A minibinder for a Bacteriovoracales diadenosine tetraphosphate hydrolase

A proline, the first of two in a row, marks a surface loop of diadenosine tetraphosphate hydrolase from Bacteriovoracales. Its rigid ring offers a nonpolar face within a site that also includes neighbouring loops and a helix bearing an arginine and an aspartate. The binder is a 66-residue miniprotein. All structures here are predicted, and each effect reflects a computed assessment of the interface rather than a measurement.

Target sequence: MAEFTLHPRLEDSSVFVCDLDLCQVRLNFDGDLDWLLLIPRRAGLEELIDLDDKDQAQLVKEVNFVSRVLKDEVRPDKINVASLGNQVPQLHIHVIARYKNDRAWPGATFGHPPINEFDEQRAEFWKQKLGLGLN

Starting binder sequence: MDIEKLPEEFFRILGRAVLKEYIRLYKKEGKPPDYINVTVEFEGKTYDVFLPAEEIEELFRRYLAI

This is the structural model for those sequences.
């Protein structure tokens, strides 16, 4: 089994937050939104169906954990969960806190530029809130 | 500019520069900029890159829609 390597576009567009049991969690460089990325640490994954059954179940647990923390901490109107991959084929799951007054509501945020500079203190905040992991 | 034909590293450098300038201009003018002018360095050379609004949108569709 090949070693897990983070795609350069994911590394360049986000900052490390923490490692969960399966996923590396990163915060997207977006000054307007709390936008987390979950990247299963397995080589060669492009689609959800590339995960075996155990890892698929674990991914859902970790998406749900991150979603719960977002809901509790920043109280969004919705959480968007998505997988795209058209530009970056390495499997990564978007978990995004959304508000009825955010810049893209009711549309998706993909390709929609932020208007505020990214705040490095947000990465530290999420490290603190997510860093103990599941359980 | 044909964004799909750019070397990957140049594309990433350009995307960062354009986004930074976009944010600066938006804050200054209170609206999306009609064009962006940025200077990027790549492989020891300096490039002046001009992007009208439609090319900014195309760049963001590829740079930001990961």
């Amino acid at each position: 089994m090949a070693e897990f390597t983070l795609h350069p576009r994911l590394e360049d567009s986000s900052v490390f937050v923490c490692d969960l049991d399966l996923c590396q969690v990163r915060l997207n460089f977006d000054g307007d939104l709390d936008w987390l990325l979950l990247i299963p640490r397995r080589a060669g994954l492009e689609e959800l169906i590339d995960l075996d059954d155990k890892d698929q179940a674990q991914l859902v647990k970790e998406v749900n954990f991150v979603s719960r923390v977002l809901k509790d901490e920043v109280r969004p109107d919705k959480i968007n969960v998505a997988s795209l991959g058209n530009q970056v084929p390495q499997l990564h799951i978007h978990v995004i806190a959304r508000y009825k007054n955010d810049r893209a509501w009711p549309g998706a945020t993909f390709g929609h530029p932020p208007i505020n500079e990214f705040d490095e203190q947000r990465a530290e905040f999420w490290k603190q809130k997510l860093g103990l992991g599941l359980n | 500019m044909d964004i799909e034909k750019l070397p990957e590293e140049f594309f990433r450098i350009l995307g960062r520069a354009v986004l930074k300038e976009y944010i600066r201009l938006y804050k200054k003018e209170g609206k999306p900029p009609d064009y962006i002018n940025v200077t990027v360095e790549f492989e020891g050379k300096t490039y002046d890159v001009f992007l009208p609004a439609e090319e900014i949108e195309e760049l963001f569709r590829r740079y930001l829609a990961i």

Along the binder's first helix, L19, Y22, I23, Y26 and K27 follow the target loop from P113 to E117, while R12 and R16 form salt bridges with target D12. From the second helix, F60 and L64 meet target P113, and R62 and Y63 make backbone hydrogen bonds to target R9. The binder's tail, A65 and I66, reaches target F110, V88 and H92. Each variant is made from the best design so far, called the parent, and compared with it.

The first variant combines R61F, R62M and Y63F and gives a large predicted loss. In the parent, R61 only grazes the target, but positions 62 and 63 bond to target R9, and R62 lies against target Q87. The variant cannot be placed reliably on the target. It removes charges and a hydroxyl together, so no single change can be blamed.

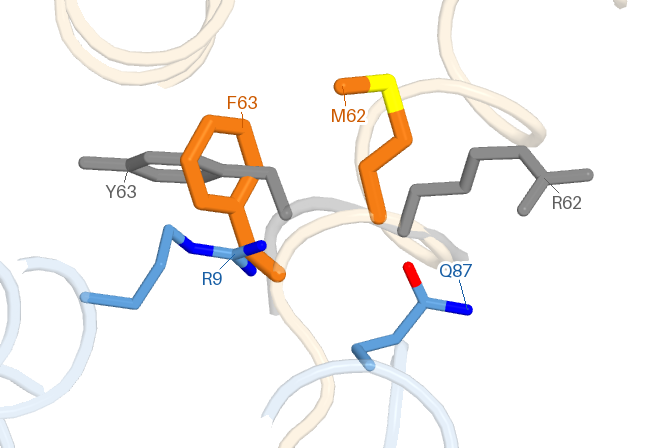
R62M and Y63F overlaid on the parent's pose near target R9 and Q87, with old side chains gray, new ones orange and target residues blue. The close-ups each come from a single predicted structure, whose polar contacts are dashed; the text counts only contacts that most of the models share.

E58A leaves the prediction essentially unchanged. Neither glutamate nor alanine keeps a contact with the target from this position on the second helix, which probably explains the indifference. The parent keeps E58.

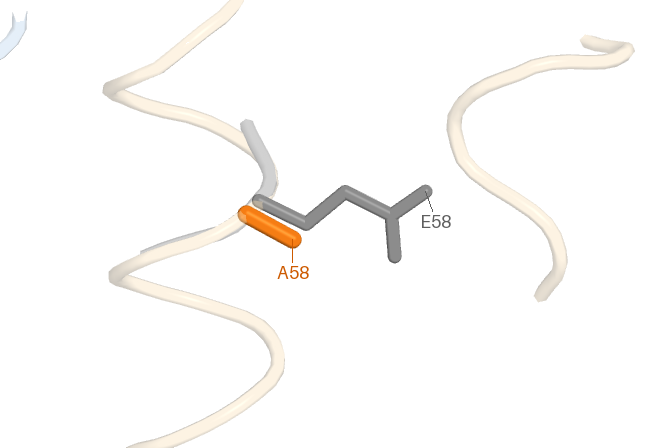
E58A, with no target residue close enough to be drawn.

With I23A comes a large predicted loss. The isoleucine projects from the first helix onto target P114, I115, N116 and E117, and with alanine no dependable binding arrangement emerges. A lone methyl group presumably cannot match the contour of this stretch of loop.

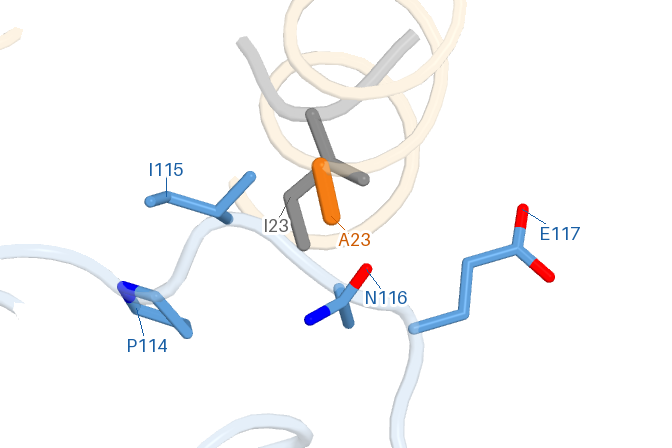
I23A beside target P114, I115, N116 and E117.

R62Y brings a predicted gain. Like the arginine, the tyrosine makes a backbone hydrogen bond to target R9 and rests on target Q87, so the contacts alone do not explain the difference. A flat ring may offer the glutamine a steadier surface than a flexible, charged chain does. This variant becomes the parent.

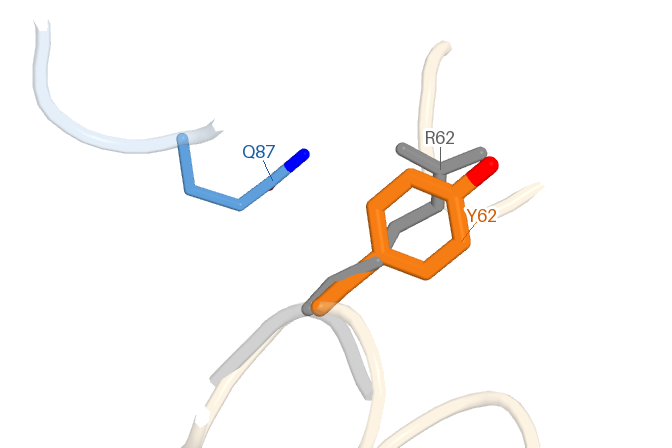
R62Y beside target Q87.

F60M, also in the second helix, produces a predicted loss. Methionine still touches target P113, but binder R16 loses its salt bridge with target D12, and binder A65 leaves target F110. Aromatic rings stack well on proline, and this one may help set the binder's position across the site. F60 stays.

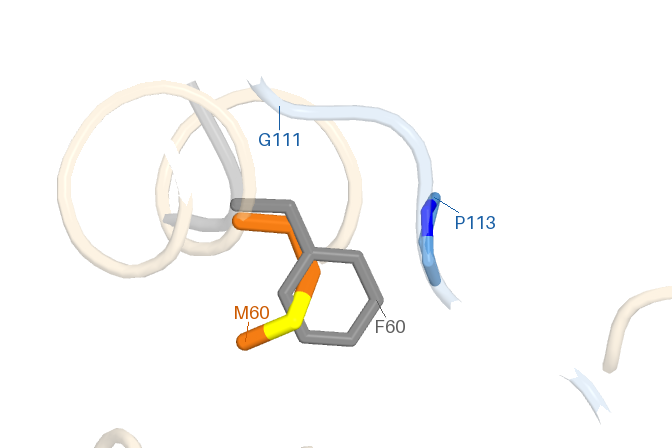
F60M near target G111 and P113.

In the tail, A65T yields a predicted gain. Threonine sits against target F110 as alanine does, and the neighbouring binder I66 acquires a backbone hydrogen bond to target H94. The slightly larger, hydroxyl-bearing residue may settle the tail more favorably. T65 is carried forward alongside Y62.

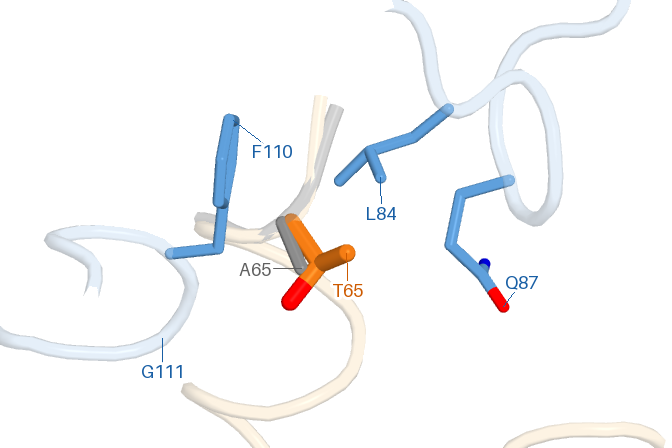
A65T among target L84, Q87, F110 and G111.

Together, R16Q, L19Q and Y26E cause a large predicted loss. In the parent these first-helix residues pair with target D12, cover target P114 and lean on target I115, respectively. The variant has no well-defined position on the target and is set aside. Removing a salt bridge and making packing residues more polar could both contribute, but their effects cannot be separated.

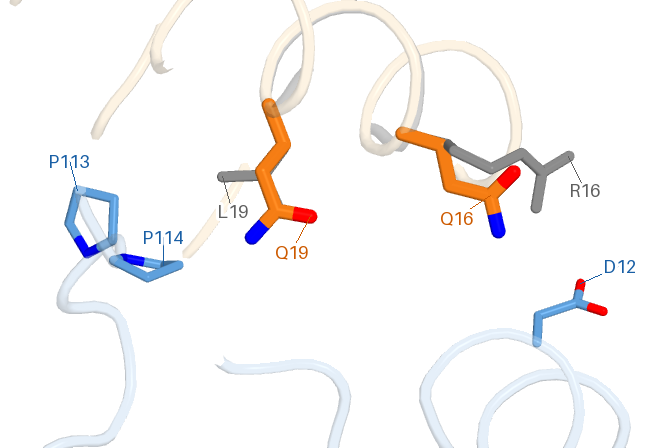
L19Q and R16Q overlaid on the parent's pose near target D12, P113 and P114.

Together, R12M, E54P and I66T give a predicted gain. M12 gives up the salt bridge with target D12 but stays against target R9, and position 54 has no lasting target contact before or after. At the tail, I66 makes backbone hydrogen bonds to target H92 and H94. T66 instead pairs its backbone with those of target G85 and V88, nestles against V88 and H92, and hydrogen-bonds to H92. Binder T65 also gains bonds to target R9 and the backbone of target G111.

A small polar residue at the end of the chain plausibly lets the tail fit more closely among these loops, although no variant isolates I66T. All three changes pass into the parent.

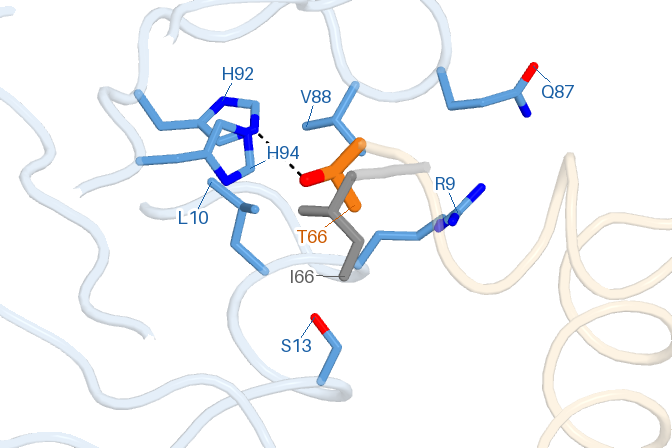
I66T among target R9, Q87, V88, H92 and H94.

A large predicted loss follows from I23F, which is not kept. Where isoleucine fits along target P114 to E117, phenylalanine leaves the binder's placement uncertain. Since both alanine and phenylalanine fare badly, this spot seems to need a particular shape as well as nonpolar character.

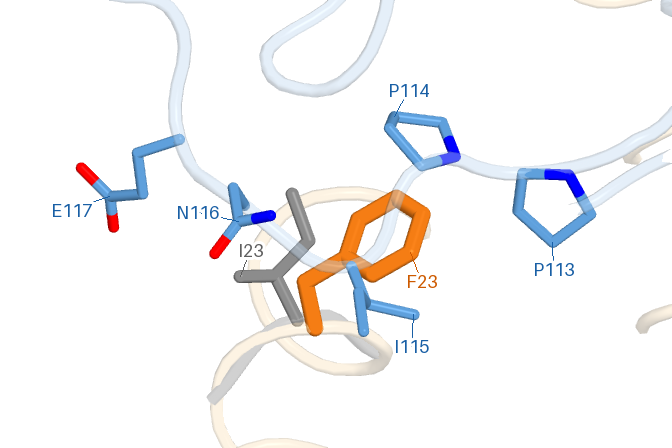
I23F overlaid on the parent's pose along target P113 to E117.

L64H, at the end of the second helix, results in a large predicted loss. The leucine lies on target G111 and P113, and its backbone bonds to that of G111. With histidine there is no reliable model of the complex. Glycine and proline offer a polar ring few hydrogen-bonding partners, so burying one here is probably costly. L64 remains.

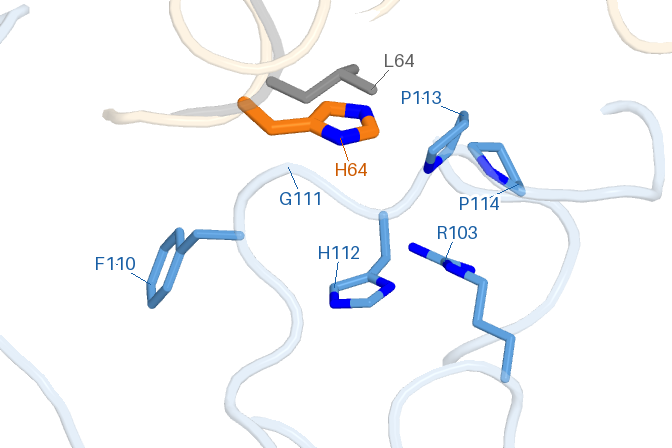
L64H near target R103 and the loop from F110 to P114.

For F60L the outcome is a predicted loss. Leucine maintains contact with target P113, but the backbone bond between binder L64 and target G111 disappears. As with methionine, a nonaromatic side chain reaches the proline while contacts elsewhere suffer, suggesting that the ring helps align its neighbours. The parent retains phenylalanine.

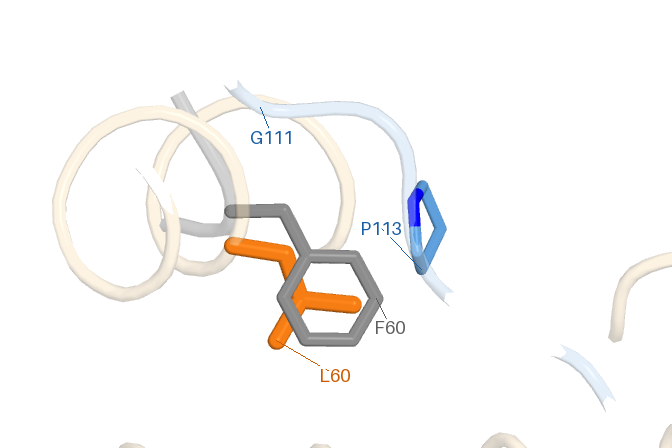
F60L near target G111 and P113.

T65S makes no appreciable difference to the prediction. Serine still meets target F110, though it lacks the threonine's hydrogen bonds to target R9 and G111. Those bonds apparently add little on their own, and either small hydroxyl-bearing residue serves. The parent continues with T65.

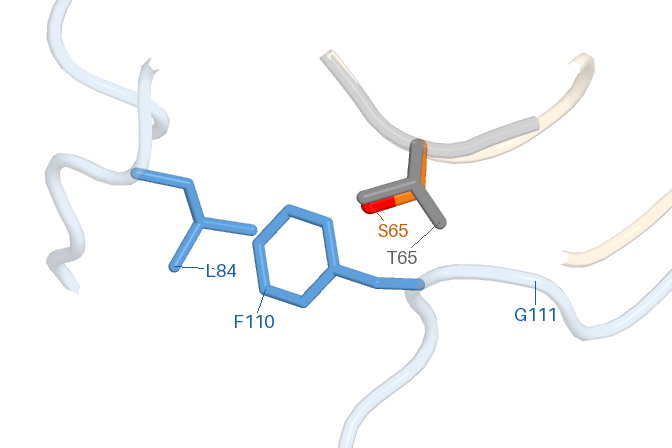
T65S near target L84, F110 and G111.

At the last residue, T66H leads to a large predicted loss. The threonine's contacts with target G85, V88 and H92 give way to packing against target L84 and F110 and a backbone bond with target Q87. Binder F11 no longer rests on target R9, and binder L64 and T65 lose their backbone bonds to target G111 and R9, respectively. The ring seems too bulky for the threonine's niche and may pull the tail aside. T66 is retained.

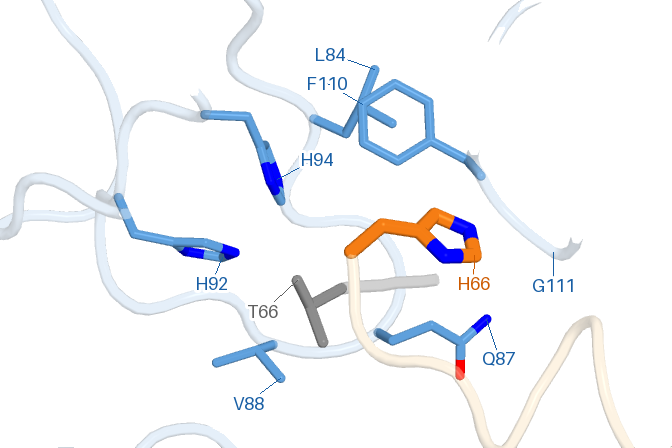
T66H among target L84, Q87, V88, H92 and F110.

M12W registers a predicted loss. Tryptophan lies against target R9 as methionine does, and binder T66 adds a backbone bond to target H92. However, binder F11 parts from R9, and binder Y62 loses both its bond to R9 and its contact with target Q87. The large indole may crowd the arrangement around the arginine, and M12 stays.

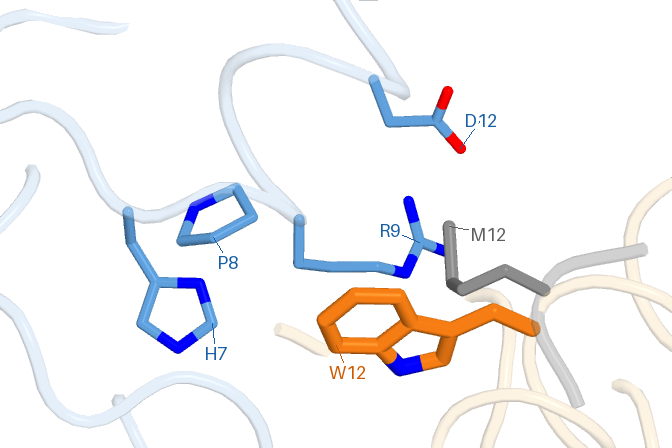
M12W near target H7, P8, R9 and D12.

The change I23T incurs a large predicted loss and is dropped. The parent's isoleucine spans target P114 to E117, whereas the variant finds no convincing position. Threonine branches at the same carbon but is shorter and polar, so branching alone appears insufficient without the full hydrocarbon surface.

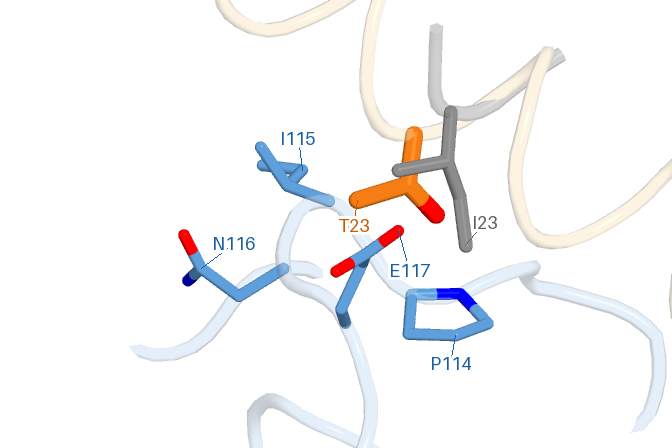
I23T beside target P114, I115, N116 and E117.

Combining E8I, L19H and Y22P in the first helix gives a large predicted loss. E8 only brushes target H7 and R9, while L19 and Y22 cover target P114 and P113. The variant's contacts cannot be modelled with confidence. Proline may distort the helix, and histidine puts a polar group at a nonpolar contact, but neither is tested alone. None of the changes is kept.

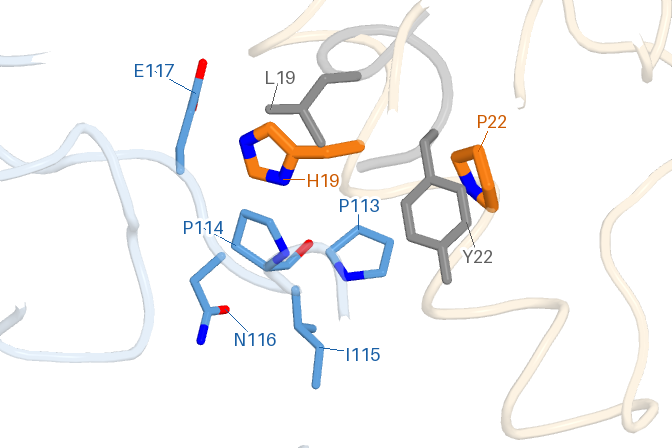
L19H and Y22P overlaid on the parent's pose along target P113 to E117.

Y22H comes out about level with the parent. Histidine takes over the tyrosine's contact with target P113, suggesting that a smaller flat ring suffices and that the phenolic hydroxyl is dispensable. The parent keeps Y22.

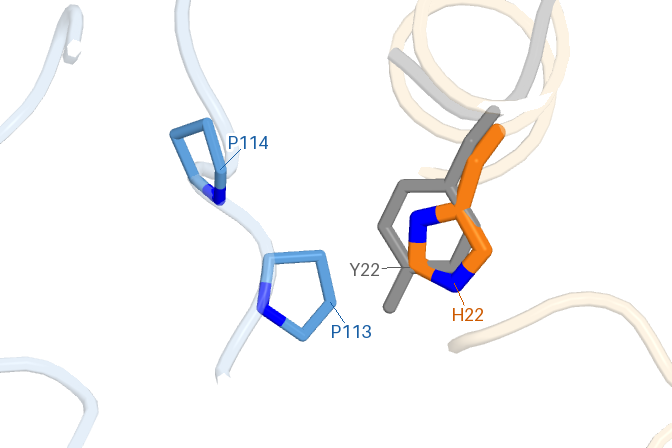
Y22H beside target P113 and P114.

F60S shows a large predicted loss. With serine replacing the phenylalanine that covers target P113, the binder has no trustworthy placement. Methionine and leucine preserve that contact and cost less, so nonpolar bulk seems to be the basic need here, with an aromatic ring the best of those tried.

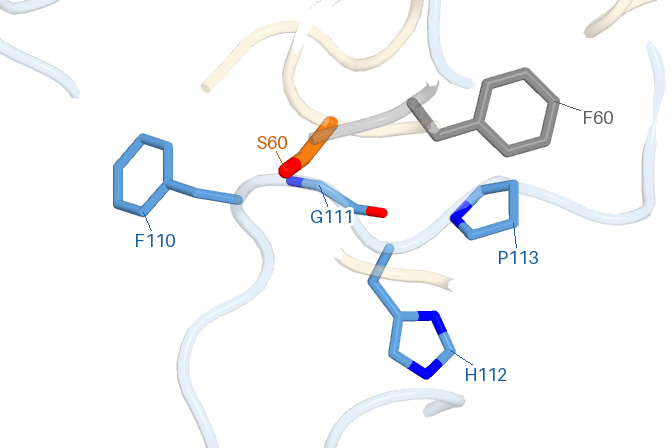
F60S overlaid on the parent's pose near target F110, G111, H112 and P113.

The best design overall carries R12M, E54P, R62Y, A65T and I66T. It shows a large predicted gain over the starting binder, and its interface is modelled with confidence.

Final binder sequence: MDIEKLPEEFFMILGRAVLKEYIRLYKKEGKPPDYINVTVEFEGKTYDVFLPAPEIEELFRYYLTT

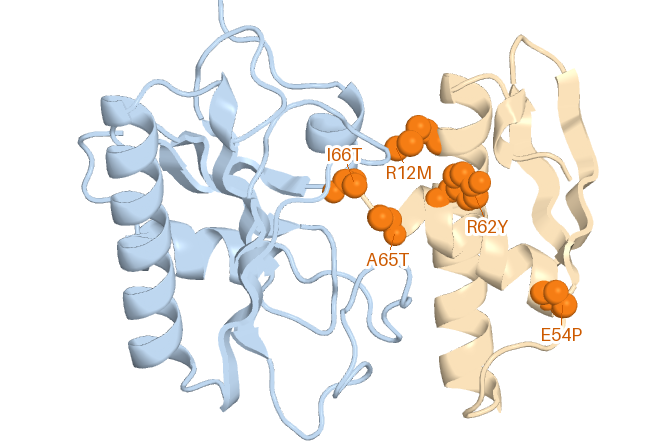
The final complex, with the target pale blue, the binder pale orange and side chains that differ from the start shown as orange spheres.

Against this target, the predictions favor a binder that covers the loop from G111 to E117 with closely fitting, largely nonpolar side chains. On the binder, that means isoleucine at 23, phenylalanine at 60 and leucine at 64, with a flat ring such as tyrosine or histidine at 22. Binder L19 and Y26 extend this surface, though they are changed only in combinations. Near target R9 and Q87, tyrosine is preferred to arginine at binder position 62, and methionine to tryptophan at 12. The favored tail has small hydroxyl-bearing residues, threonine or serine at 65 and threonine at 66, where the backbone can pair with target G85 and V88. The predictions argue against altering the size or polarity of binder residue 23, removing the aromatic ring at 60, and placing histidine at 64 or 66.